User: What is the starting design, and how does it sit on its target?

Advisor: It is a 92-residue, three-helix minibinder against the Gag-protease polyprotein of Cucumis melo var. makuwa, possibly a single domain of it. All structures and outcomes here are computed, so experiments might disagree.

User: These are the starting sequences.

Target: MWLTSIETVFQYMKCPDDQKEQFKESFYAKFFSANVKHAKQQKFLNLEQDDTIVEQYDVEFDMLSRFALDVVRDEAARIEKFVRGLRLDLQGIVRALRPTTHANALRIFSPLQS

Binder: SEEERKLRRRIIRAYIKNLEFAKKFFEALAEMIAENPEAEEGEKKKLKAKVKKILRKIRKMIRILKKALESGDDEDEEAALAALEAELEANA

Here is the predicted structure of the unmutated complex.
């Protein structure tokens, strides 16, 4: 919607095609590229395992955590965030075993997911 | 956690800053339309209306996000981000 409105204005004003493309790229860089980072941070905050297997959840967790290092800087905070997003039945198992690292939390699930 | 709350607020403030940029961009477009001496008045009116509709949405989103920060309520902040995400997807 916003991009088509910008294009309509430029066509009306008869801007050269190269100027139009440069302006659109500059707008994308300032507005949409910056929003991608913040969208990934928001996705990390809301991340839950839902219906996925633990391995898939862990891949997504690891990828998104790179955008929110302050949240997971402390290993205890990383484990707590990871466990909080697990299915409820798996959360109880992990909390009872009290893993001290994220890697040890994952080992709990290797036999369960095979 | 307190770190998650800090990150959420940082995200909200960053969206406000980006929306203020977009607002200034479309305000400049509206001025360019008005100042074009070769344009027919009927076409200027149509283009101004398109830009005005977009500006109304941007100003609304800024207001919602700012109000959520002022409240300090986690639920208000989460709702404001959900509303913004929905609006951005509708405009993508």
């Amino acid at each position: 919607m916003w991009l088509t409105s910008i294009e309509t204005v430029f066509q009306y004003m008869k801007c050269p095609d190269d100027q139009k493309e440069q302006f659109k790229e500059s707008f994308y860089a300032k507005f949409f590229s910056a929003n991608v980072k913040h969208a990934k941070q928001q996705k990390f905050l809301n991340l839950e395992q839902d219906d996925t297997i633990v391995e898939q959840y862990d891949v997504e967790f690891d990828m998104l955590s790179r955008f929110a290092l302050d949240v997971v800087r402390d290993e205890a905070a990383r484990i707590e965030k990871f466990v909080r997003g697990l299915r409820l039945d798996l959360q109880g198992i992990v909390r009872a075993l009290r893993p001290t690292t994220h890697a040890n939390a994952l080992r709990i699930f290797s036999p369960l997911q095979s | 956690s307190e770190e998650e709350r800090k990150l959420r607020r940082r995200i909200i403030r960053a969206y406000i800053k980006n929306l203020e940029f977009a607002k200034k961009f479309f305000e400049a477009l509206a001025e360019m339309i008005a100042e074009n001496p070769e344009a027919e008045e009927g076409e200027k009116k149509k283009l101004k209306a398109k830009v005005k509709k977009i500006l109304r949405k941007i100003r609304k989103m800024i207001r919602i996000l700012k109000k959520a920060l002022e409240s300090g309520d986690d639920e208000d902040e989460e709702a404001a981000l959900a509303a913004l995400e929905a609006e951005l997807e509708a405009n993508a």

Which residues meet?

Advisor: Helix 1 supplies most of the interface. At one end, binder E4 forms salt bridges with target K81 and R84. Further along, binder F21, F25 and F26 cover a hydrophobic patch comprising target W2, I6, F23 and F27. Helices 2 and 3 also meet target W2.

User: The first round tries E4W/R8V. Is that variant a stronger binder?

Advisor: No, it is predicted to be weaker, and is dropped. It has no reliable pose. Tryptophan cannot keep E4's salt bridges to target K81 and R84, a likelier cost than replacing R8, which only grazes target L45.

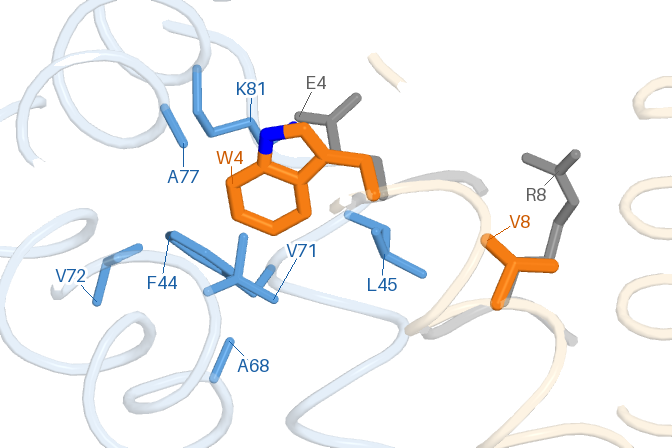
E4W/R8V near target L45, V71 and K81, with old side chains gray, new ones orange and target residues blue. These views use one predicted model apiece and draw its polar contacts as dashes; the text follows the consensus of the predictions, so the two can differ.

User: What would you expect E4K/F21L to do to binding?

Advisor: Probably weaken it. The placement is uncertain, but lysine would bring positive charge toward target K81 and R84, and leucine offers target F27 and K30 less surface than phenylalanine.

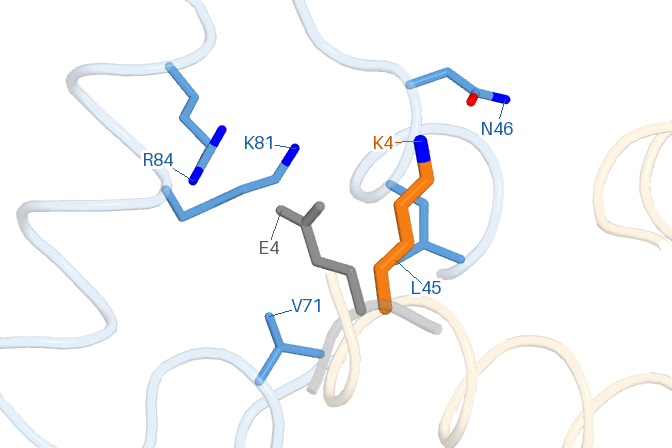
E4K with target L45, K81 and R84.

User: Is R10E/I54E better, worse or the same?

Advisor: Better in the prediction, so it becomes the incumbent, the design to beat. Binder E54 still lies against target W2 and adds a hydrogen bond, which isoleucine's side chain cannot make. Position 10 gives up its salt bridge to target D70, so that pairing appears dispensable.

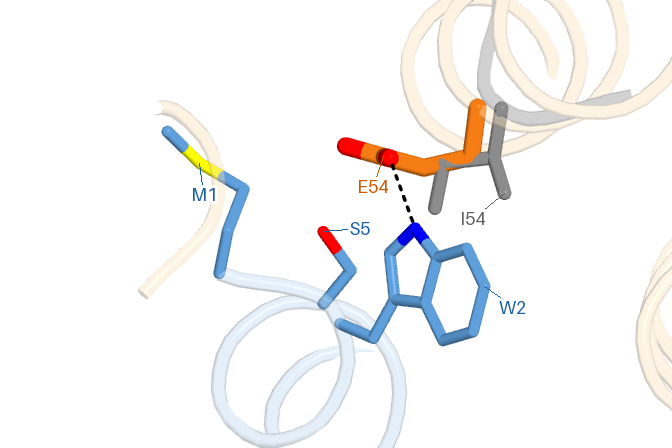
I54E with target M1, W2 and S5.

User: Is A14M/E54Q a gain or a loss?

Advisor: A predicted loss, with no dependable pose. Methionine may crowd target H38, where alanine fits. Glutamine could still hydrogen-bond to target W2, though perhaps less well than charged glutamate.

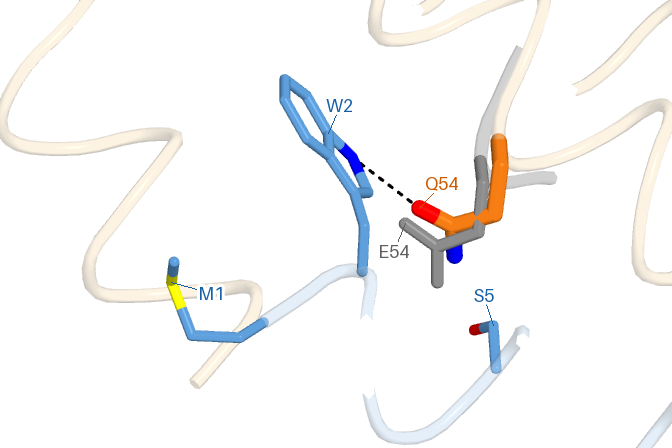
E54Q with target M1, W2 and S5.

User: Is complex formation favoured or disfavoured by N18Y/N36M?

Advisor: Disfavoured, as modelled, and the docking is unresolved. Binder N18 rests on target F31 and hydrogen-bonds to target N35, where tyrosine may be too large. The other change alters a loop contact with target M13.

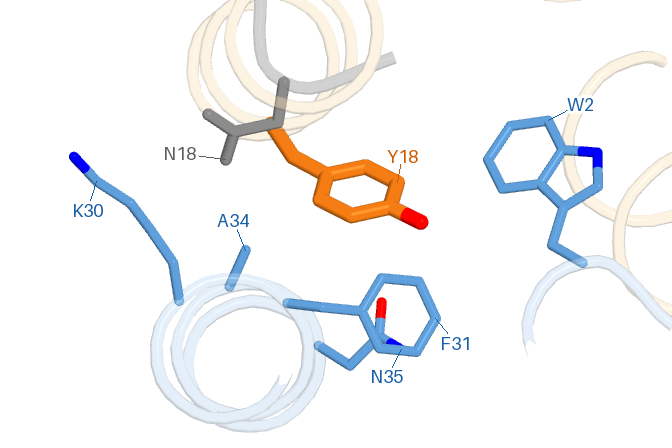
N18Y with target K30, F31 and N35.

User: Does A22S/K50E leave binding unchanged?

Advisor: No, predicted binding goes down, and no clear pose emerges. Binder A22 touches target W2, a greasy setting that may suit a hydroxyl poorly. K50 only brushes target S5 and T8, though reversing its charge could still matter.

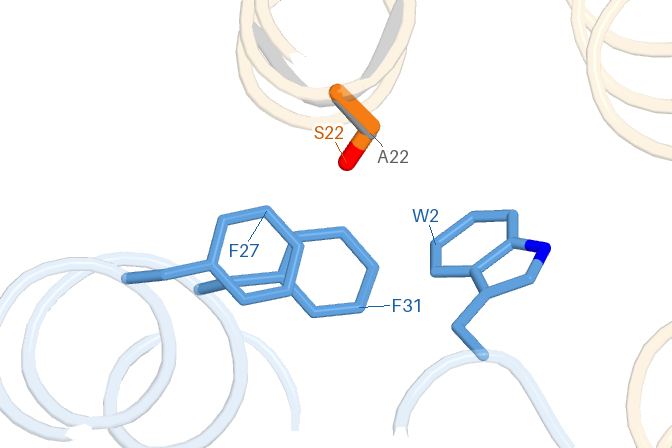
A22S with target W2, F27 and F31.

User: Is E4Y/R8F a stronger binder?

Advisor: No, it is predicted to be far weaker, without a trustworthy pose. Aromatic rings might cover target L45, but the salt bridges to target K81 and R84 are forfeited. Each pair removing E4 fares badly, suggesting its charge matters.

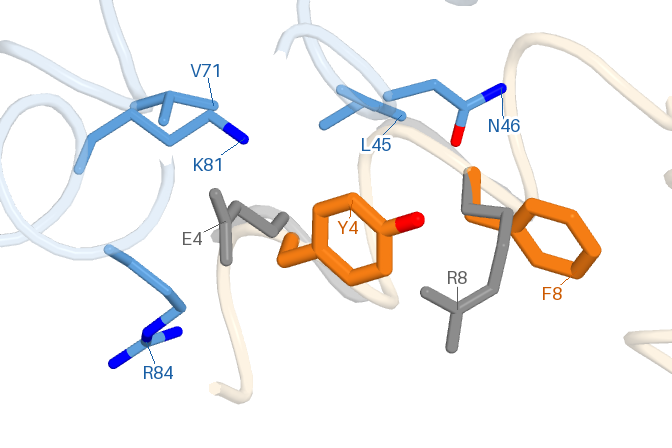
E4Y/R8F laid onto the earlier pose, near target L45, K81 and R84.

User: What should F26A/E54P do to binding?

Advisor: Probably weaken it. The model cannot place it with confidence. Alanine removes the ring that meets target W2 and I6, while proline gives up E54's hydrogen bond to W2 and may bend helix 2.

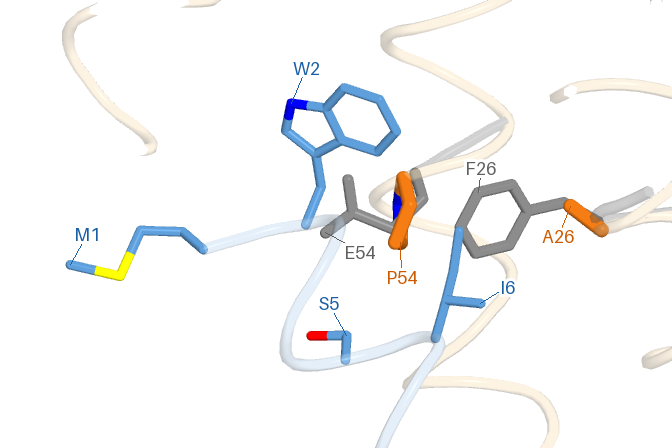
F26A/E54P with target W2, S5 and I6.

User: How does F25W/N36E compare with the incumbent?

Advisor: It is predicted to be much worse, and its position is unsettled. Tryptophan may overfill the space F25 occupies among target I6, F23 and F27, and glutamate puts a charge beside hydrophobic target M13.

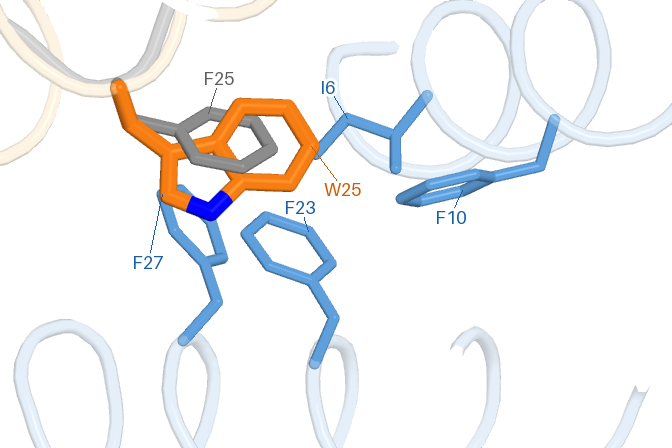
F25W laid onto the earlier pose, with target I6, F23 and F27.

User: Is Y15R/F25K a gain or a loss?

Advisor: A predicted gain, and the new incumbent. Like tyrosine, R15 lies on target H38 and hydrogen-bonds to target Q42, but it also bonds to target N35. K25 keeps contact with target F23 and F27 through its hydrocarbon stem and adds a hydrogen bond to target S26. Binder N18 switches its bond from N35 to target F31's backbone. Long, polar-tipped side chains seem to suit these sites, though neither change is tested alone.

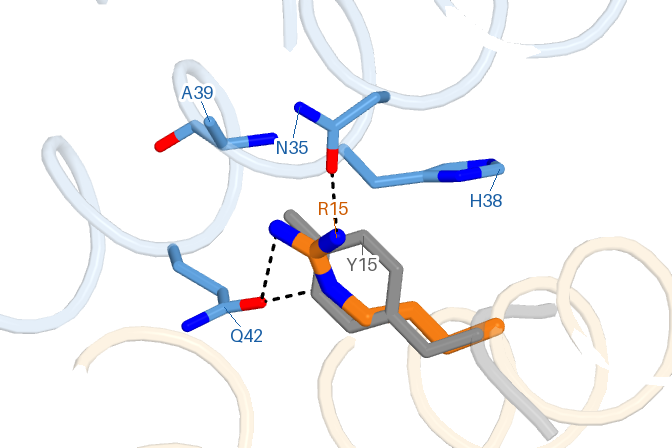
Y15R with target N35, H38 and Q42.

User: Is complex formation favoured by M61E/E85A?

Advisor: It is strongly disfavoured in the model, which finds no convincing pose. Binder M61 touches target W2, and a charge there may disturb hydrophobic packing. E85 only skims target A39 and Q42.

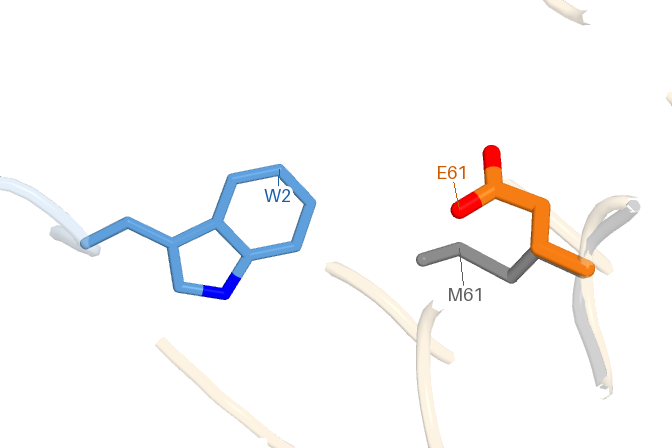
M61E laid onto the earlier pose, beside target W2.

User: Does N36Y/E40D leave binding unchanged?

Advisor: No, predicted binding drops sharply, and the binder docks differently. N36 has only slight contact with target M13 and K14, whereas Y36 lies against target M13, C15 and F23. Position 40 makes no lasting contact either way. These contacts do not explain the drop.

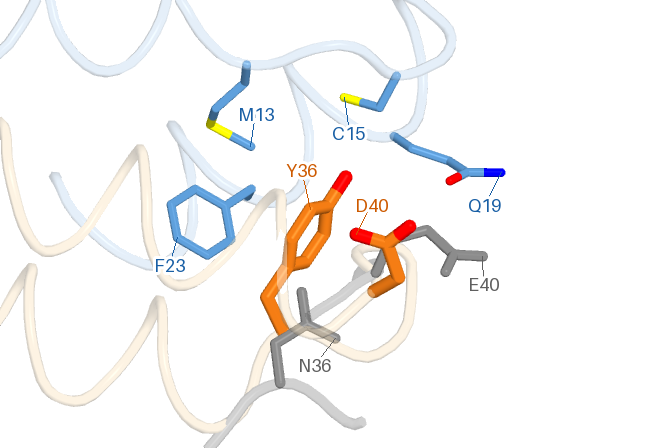
N36Y/E40D with target M13, C15 and F23, the old binder laid onto the new pose.

User: Is E3H/A14S a stronger binder?

Advisor: No, it is expected to be much weaker, and the pose is doubtful. The changes alter binder E3's contact with target V71 and put a hydroxyl against target H38. Serine also favours helices less than alanine, which may contribute.

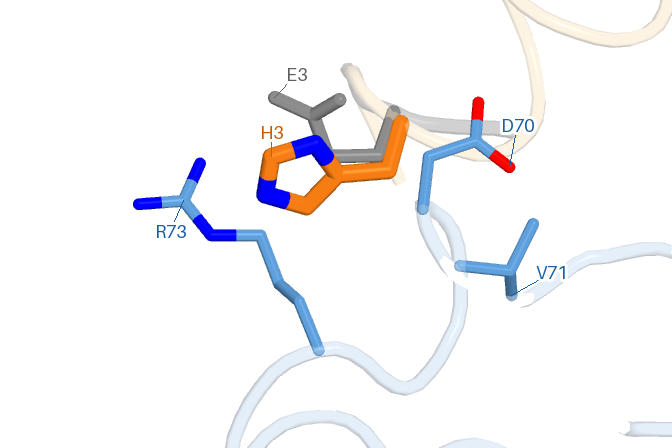
E3H with target D70, V71 and R73.

User: What would R15Q/N36Y do to binding?

Advisor: Probably weaken it greatly. No firm placement emerges. Glutamine is shorter than arginine and may fail to bridge target N35 and Q42, but the tyrosine near target M13 could also be responsible.

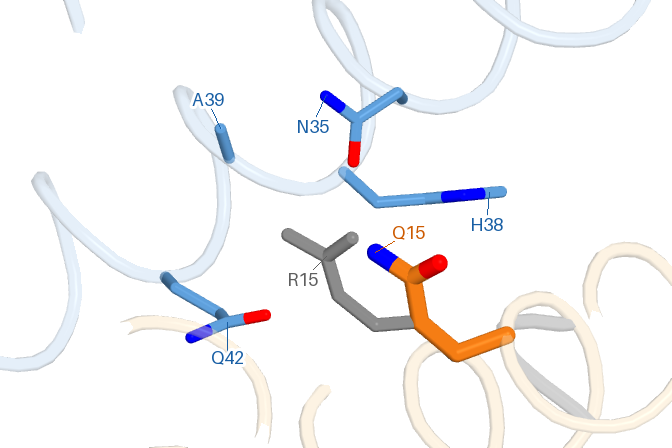
R15Q laid onto the earlier pose, with target N35, H38 and Q42.

User: Is E40D/A92L better, worse or the same?

Advisor: Better, by prediction, and it takes over as incumbent. Binder A92 makes a backbone hydrogen bond with target M1, whereas L92 nestles against target W2, F31 and F32. Binder N91 moves its backbone bond from M1 to W2. D40 has no stable contact, so leucine covering the aromatic cluster is the likelier cause.

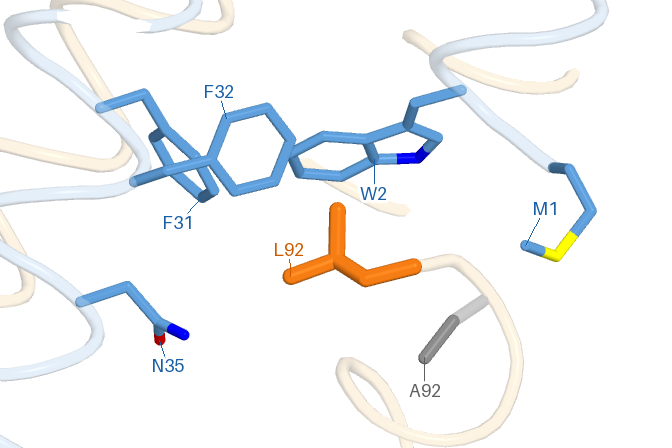
A92L with target W2, F31 and F32.

User: Is F26Y/E43A a gain or a loss?

Advisor: Seemingly neither in the model, so the incumbent stays. Y26 keeps its contacts with target W2 and I6, reaches F27 and hydrogen-bonds to W2's backbone. However, A43 loses target Y12, and binder A22 and L92 lose W2. These effects may cancel.

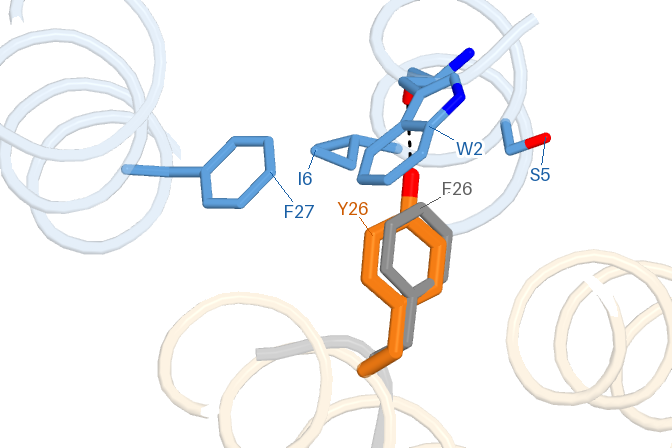
F26Y with target W2, I6 and F27.

User: Is complex formation favoured or disfavoured by N36Y/E85Q?

Advisor: Favoured in the prediction, and both changes are kept. Y36 touches target M13 and bonds to its backbone, as N36 does in the incumbent, while Q85 remains marginal to target A39 and Q42. Binder M32 gains contact with M13 and L47 loses it. Little here explains the gain, and N36Y's earlier losses suggest that context matters.

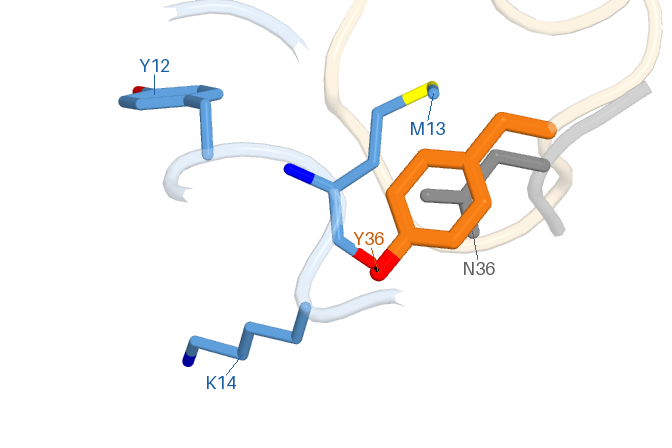
N36Y with target Y12, M13 and K14.

User: Which design is best overall?

Advisor: The one carrying R10E/Y15R/F25K/N36Y/E40D/I54E/E85Q/A92L. It is predicted to bind far better than the start, with a confidently modelled interface.

Its sequence is: SEEERKLRREIIRARIKNLEFAKKKFEALAEMIAEYPEADEGEKKKLKAKVKKELRKIRKMIRILKKALESGDDEDEEAALAALQAELEANL

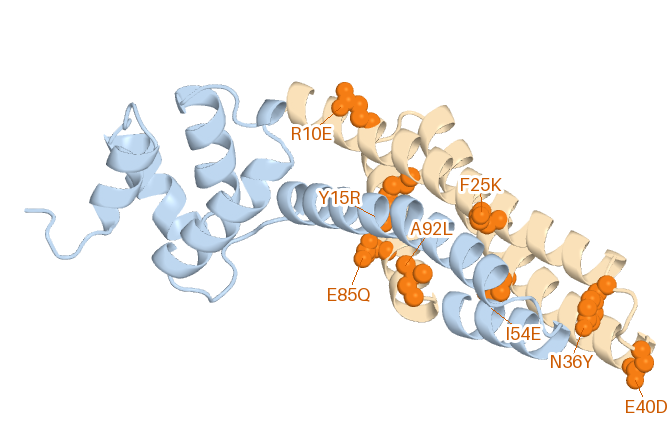
The final complex, with the target pale blue, the binder pale orange and changed side chains as orange spheres.

User: What does this target want from a binder?

Advisor: The predictions favour enclosing target W2 with binder A22, F26, I58 and L92, plus a hydrogen bond from E54. Binder F21 covers target F27 and F31, while L29, M32 and I33 provide hydrophobic contact along target I6, V9, F10 and M13.

They also favour an acid at binder position 4, facing target K81 and R84, and alanine at 14, against target H38. Long, polar-tipped side chains suit 15 and 25, reaching target N35 and Q42, and S26, respectively.

Changes to avoid include removing the acid at 4, adding bulk at 14, 18 or 25, shrinking 21 or 26, putting polar groups at 22 or 61, and introducing proline at 54. Since every change comes paired, these preferences remain inferences.